A minibinder against a Streptomyces ricin-type beta-trefoil lectin domain protein

The starting design is a 69-residue minibinder that lays its first strand and its helix against a ricin-type beta-trefoil lectin domain protein from Streptomyces. All the complexes here are computed models, and the binding outcomes are predicted from them rather than measured.

Target sequence: MNRKRNAVAGMVTSALAVGLAVTGPASTAHAEPGGRWYIVNQANGKCIQGNGYNKNLTLGTCRKRDAFHWNNYGSAKYTNYSTGTAPFGMACLAGNGRNKPVSLKRCDGGAGTAGWGIASLNNGAKTPIANAANCGYLQAVSATALKCGKRPANRKTMTWIIKYSL

Starting design: MIKKFISENKDNIFIFIPDDEKRSFELKIRRKKPKEEADEDEEMFIEIAEDLKEEVGLDKELKVKMEDK

On the binder's strand, I2 pairs backbone to backbone with target A119, F5 lies over target A76 and G115 to G117, S7 hydrogen-bonds to target N131, and N9 rests on target A133. From the helix, M44, F45, I48, L52 and V56 cover a surface rich in alanine and glycine. Binder E40 and D41 form salt bridges with target R98, while E47 and D51 engage target Y137 and R151.

The first variant combines M1S and D20V, and predicted binding is far weaker than for the start. Both are binder loop positions: M1 only grazes target A119, and D20 has no steady partner. The variant cannot be placed confidently on the target, and such sparse contacts do not explain why.

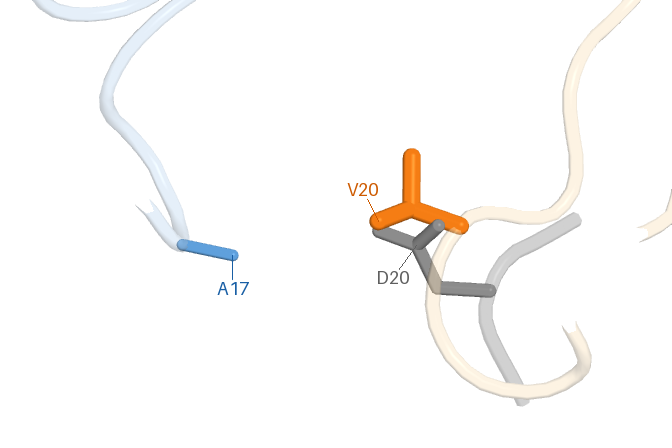
D20V near target A17, laid onto the earlier pose, with the old side chain gray, the new one orange and the target blue. Each close-up shows one of several predicted models, with close polar atoms joined by dashes; the text follows the consensus of the predictions, so the two can differ.

With I48Q and D51Y in the helix, predicted affinity falls sharply. Binder I48 normally sits among target A130, A132, G136 and Y137, while D51 hydrogen-bonds to Y137 and pairs with R151. No reliable pose emerges. A polar amide on a nonpolar patch and the loss of the carboxylate are both plausible costs, but they cannot be separated here.

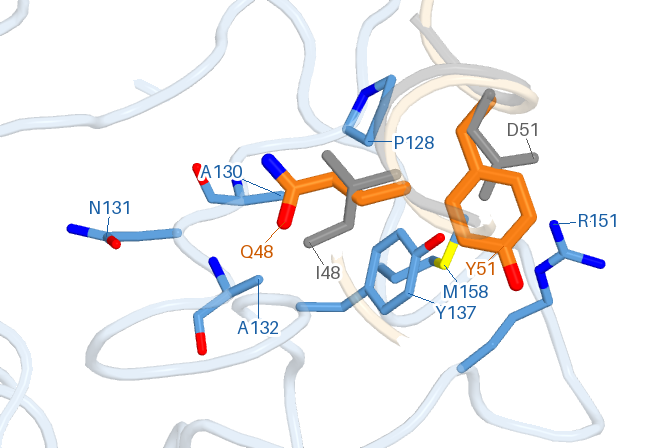
I48Q and D51Y on the earlier pose, with target A130, A132, Y137 and R151.

The variant with P18F, E55A and V56L is predicted to bind far better, and it becomes the best design so far. On the second strand, F18 reaches target V18 and G19, where proline made no steady contact. In the helix, A55 only brushes target P128 and its surroundings, where glutamate had rested, and L56 keeps valine's contact with target A119. The pose shifts, and binder I2 loses its hold on A119. Added nonpolar contact may outweigh that loss, though no single substitution can take the credit.

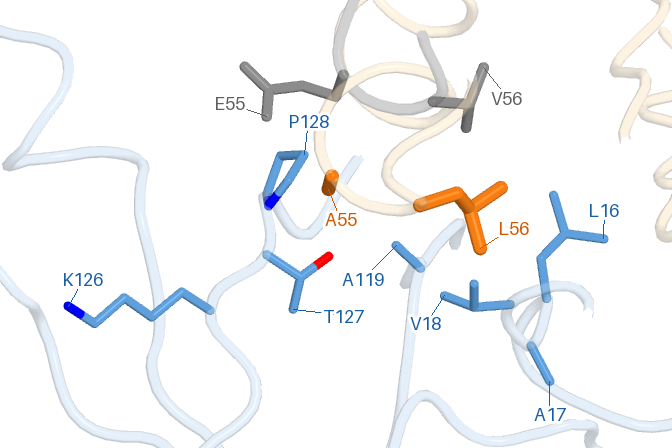
E55A and V56L beside target A119, K126, T127 and P128.

Adding M66I is computed to be favorable, and it is carried forward. Neither side chain at this fourth-strand position makes steady contact with the target. The pose shifts, so the branched isoleucine may act through the binder's own fold, but the contacts give no direct explanation.

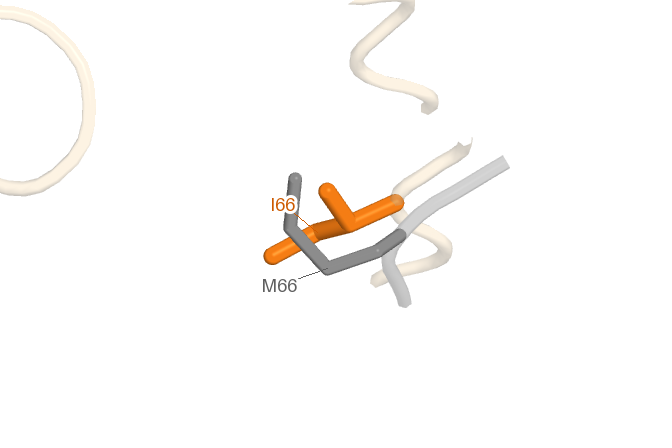
M66I, with no target residue close enough to be drawn.

E8H with E47F makes predicted binding much weaker. Locally little changes: binder position 8 still skims target A133, and F47, like glutamate, has a backbone hydrogen bond to target Y137 and lies against R151. The pose moves, however, and binder S7 loses target G115 and N131 while N9 loses its hydrogen bond to the A133 backbone. The cost may therefore lie in a loosened first strand.

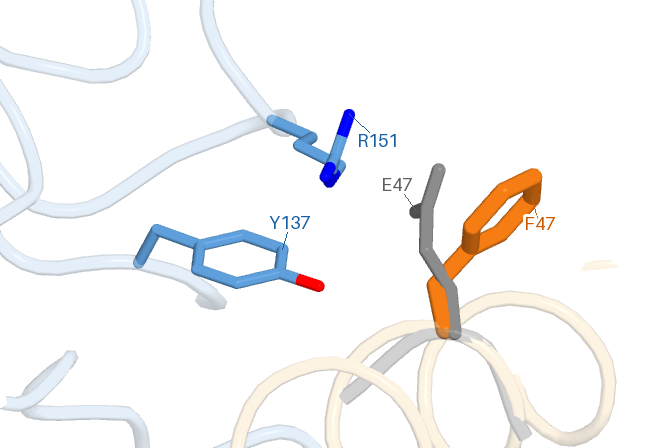
E47F with target Y137 and R151, the old binder laid onto the new pose.

With E47Y alone, the design is predicted to bind worse. Tyrosine preserves the contacts with target Y137 and R151, but binder S7 again comes away from target G115. Taken with the previous variant, this suggests that a ring at position 47 adds nothing useful and disturbs how the strand sits.

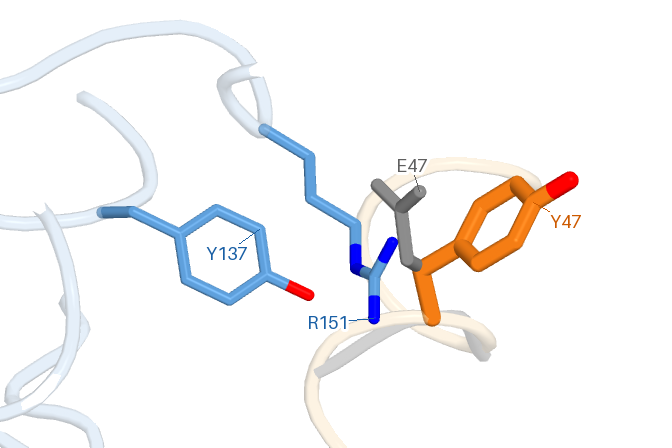
E47Y with target Y137 and R151, the old binder overlaid on the new pose.

With E40K and E47T, both in the helix, predicted affinity rises, and the pair is kept. Binder E40 has by now no steady target contact, and lysine makes none either. Threonine retains the backbone hydrogen bond to target Y137 and the contact with R151, while binder I48 slips off target G136. Nothing in these contacts accounts for the gain.

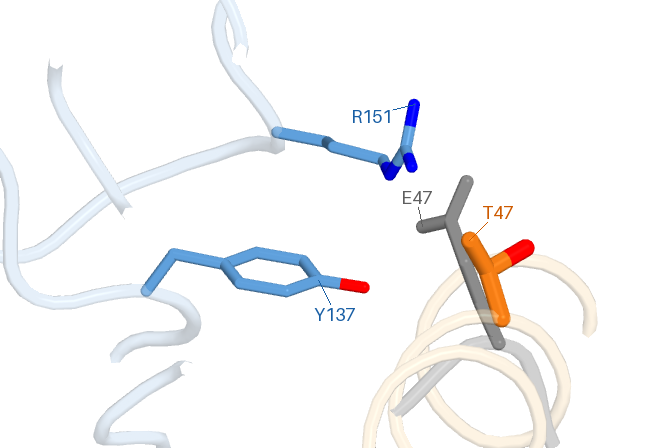
E47T next to target Y137 and R151.

L52F is computed to be strongly unfavorable. From the helix, binder L52 fits against target G117, I118, A119 and P128, whereas phenylalanine holds only G117 and P128. The binder settles differently: its K4 gains a backbone hydrogen bond with target L16 and its F45 reaches target A133, but its F14 leaves target A132 and its A55 leaves target T127. The rigid ring probably fits this spot less well than leucine, and the new contacts do not appear to compensate.

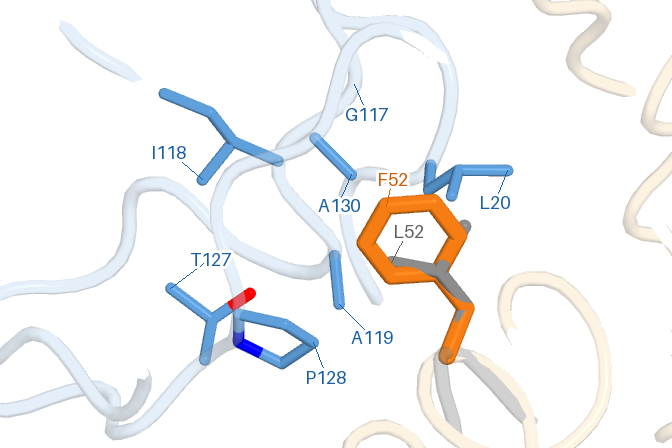
L52F with target G117, I118, A119 and P128, the old binder laid onto the new pose.

The reversal T47E leaves predicted binding about the same, so T47 stays. Glutamate keeps the backbone hydrogen bond to target Y137, though it lacks threonine's contact with R151. Since the two residues appear interchangeable here, the gain from E40K with E47T probably owes more to E40K, perhaps through the charge balance of a very acidic helix.

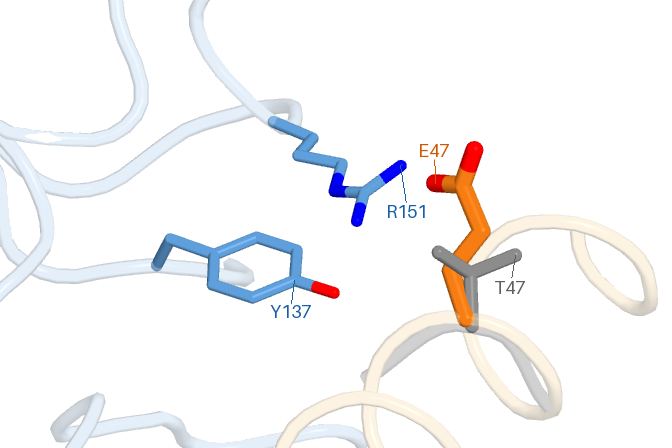
T47E beside target Y137 and R151.

Pairing M44Q with D51Y makes predicted affinity fall steeply. In the best design so far, binder M44 rests on target G136, and binder D51 hydrogen-bonds to target Y137, lies against Y137 and M158, and forms salt bridges with both R151 and R155. The variant has no dependable placement. Tyrosine is bulky and cannot supply a negative charge to the two arginines, a likely cost in both variants that carry it, although the more polar residue at position 44 may also contribute.

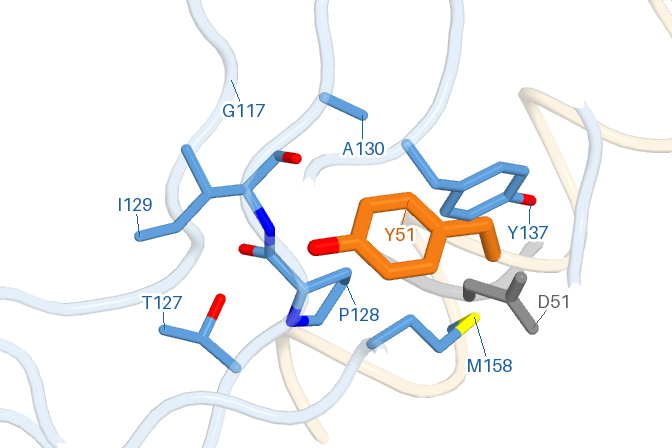
D51Y laid onto the earlier pose, with target P128, A130, Y137 and M158.

With L52R, predicted binding is far weaker. Leucine's contacts with target G117 to A119 and P128 give way to a complex whose arrangement is uncertain. A long, charged side chain would have to shed water on this nonpolar patch, with no acidic partner among those residues. Together with L52F, this suggests that position 52 depends on both hydrophobicity and shape.

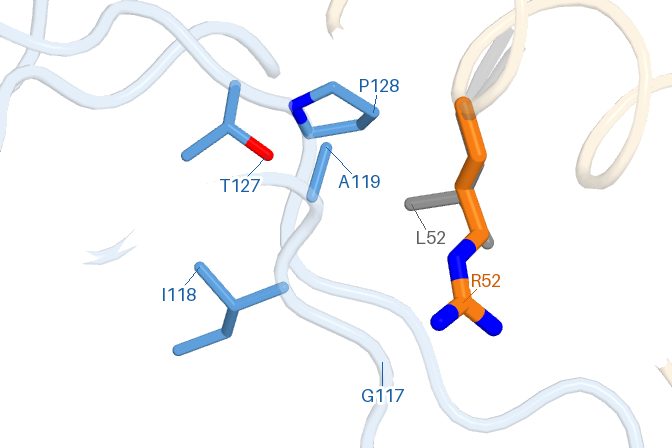
L52R with target G117, I118, A119, T127 and P128.

The variant carrying D20I, I48L and A55M is predicted to bind much worse. Binder D20 is in a loop with no lasting target contact, whereas I48 sits on target A130, A132 and Y137, and binder A55 lies against target T127. No trustworthy pose is found. Leucine branches differently from isoleucine and methionine needs more room than alanine, so either could upset the seating of the helix, but the three substitutions cannot be told apart.

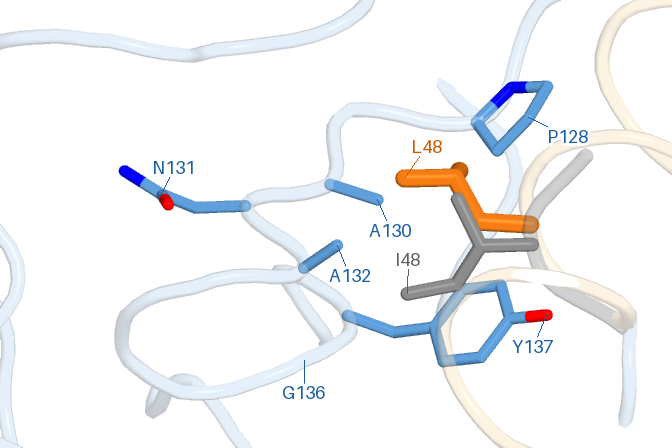
I48L on the earlier pose, among target A130, A132, G136 and Y137.

K3H with F45A gives stronger predicted binding, and both are carried forward. On the first strand, H3 meets target V22, where lysine had no regular partner. In the helix, A45 only grazes target A132, which phenylalanine had covered. Elsewhere, binder S7 trades a hydrogen bond to the backbone of target G115 for one to that of A132, binder M44 gains target Y137 and K150, and binder A55 eases off target T127. Removing the ring may let its neighbors settle closer, or the new histidine contact may matter more; neither substitution is tested alone.

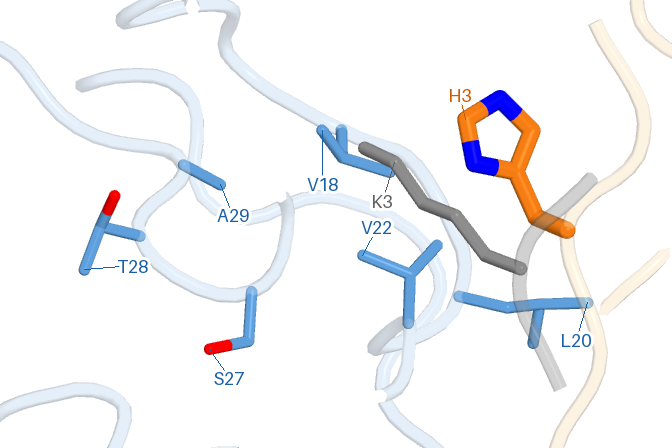
K3H near target V18, L20 and V22.

D51A and E54L together are computed to be highly unfavorable. Binder D51 pairs with target R151 and R155 and hydrogen-bonds to Y137, and binder E54, a helical turn along, also pairs with R155. Neither alanine nor leucine can make these side-chain bonds, and the variant finds no convincing position on the target. Leaving the arginines without their acidic partners is the likely cost, in keeping with the other variants that replace D51.

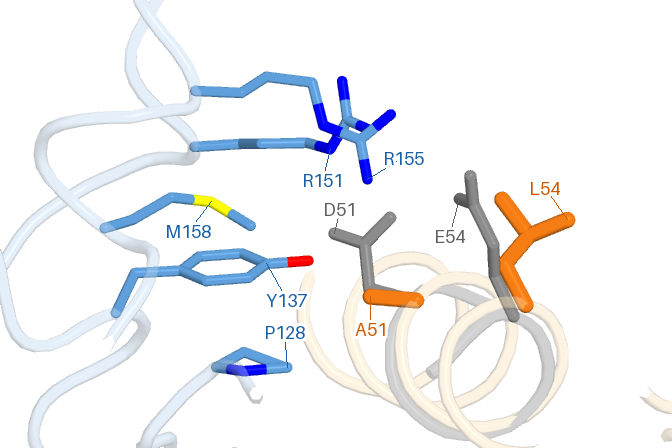
D51A and E54L laid onto the earlier pose, with target Y137, R151 and R155.

With N9Y and A55W, predicted affinity falls a long way. On the first strand, binder N9 rests on target A133 and hydrogen-bonds to its backbone, while binder A55 just brushes target A119 and K126 to P128. The new pose is too uncertain to read. Tyrosine may forfeit asparagine's hydrogen bond, and tryptophan may crowd the target beside the helix.

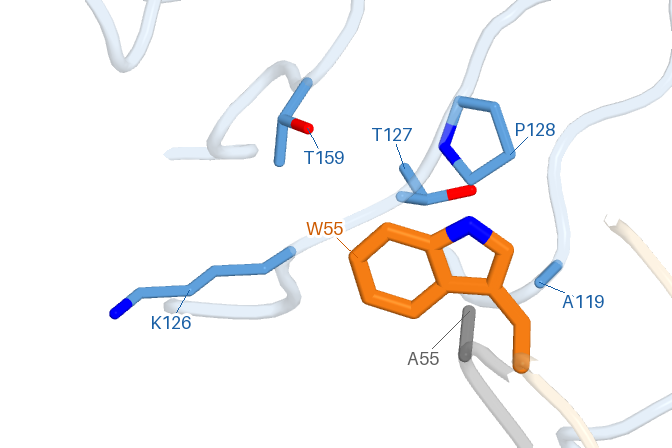
A55W with target A119, K126, T127 and P128.

M1D with N9F makes predicted binding much weaker. At the binder's N-terminus, D1 skims target A17, where methionine had no stable contact. Binder F9 still lies on target A133 but lacks the hydrogen bond to its backbone. The pose shifts, binder S7 loses target G115 and its hydrogen bond to A132, and binder F14 comes off A133. This suggests that the small polar side chain at position 9 helps hold the strand in place, though a cost from M1D cannot be excluded.

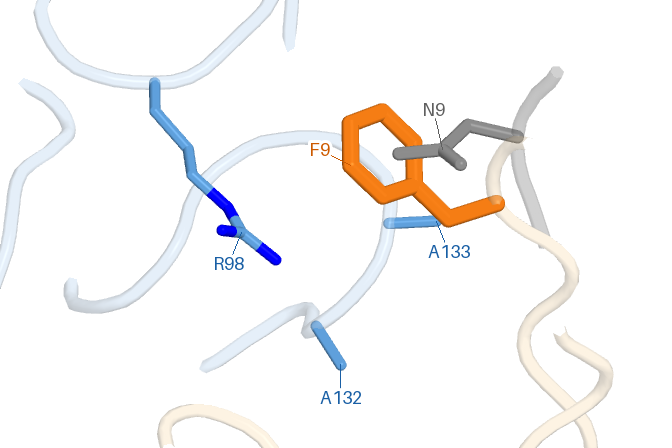
N9F beside target R98, A132 and A133.

The best design overall is the one reached with K3H and F45A, which also carries P18F, E40K, E47T, E55A, V56L and M66I. It is predicted to bind far better than the start, and its interface is modeled with confidence.

Final design: MIHKFISENKDNIFIFIFDDEKRSFELKIRRKKPKEEADKDEEMAITIAEDLKEALGLDKELKVKIEDK

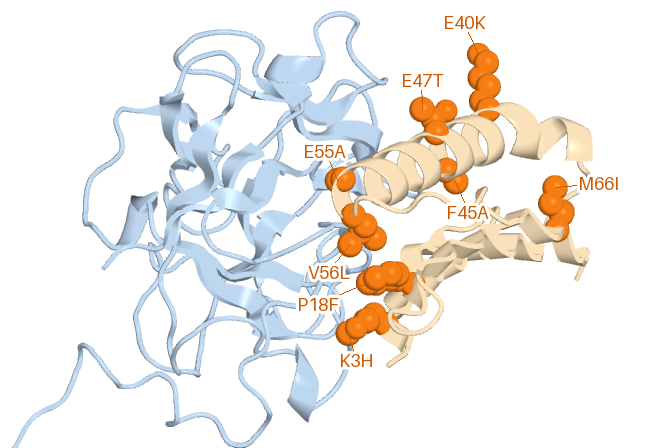
The whole final complex, with the target pale blue, the binder pale orange and the side chains that differ from the start as orange spheres.

Against this target, the predictions favor a closely fitted nonpolar center. On the binder's helix, that means M44 against target R98, G136, Y137 and K150, I48 over target A130, A132, G136 and Y137, L52 on target G117 to A119 and P128, and L56 on target A119. The evidence is most direct for leucine at 52, where both an aromatic and a charged replacement are computed to be very costly. The binder's strands supply rings: F5 over target G115 to G117, F14 and F16 at target A132, F18 and F25 at target L20, and H3 at target V22.

Around that center, the predictions favor acidic side chains facing the target's arginines, with binder D51 serving target Y137, R151 and R155, binder E54 paired with R155, and binder D41 with R98. They also favor small polar residues at binder positions 7 and 9 for hydrogen bonds to target N131 to A133. Position 47 accepts threonine or glutamate, alanine suffices at 45 and 55, and K40 and I66 appear to help without steady target contact. The changes to avoid are replacing L52 with phenylalanine or arginine and putting a ring at 47. With less certainty, since they come only in combination with other substitutions, the predictions also argue against removing the charge at 51, replacing I48, placing a ring at 9, and putting a large hydrophobic side chain at 55.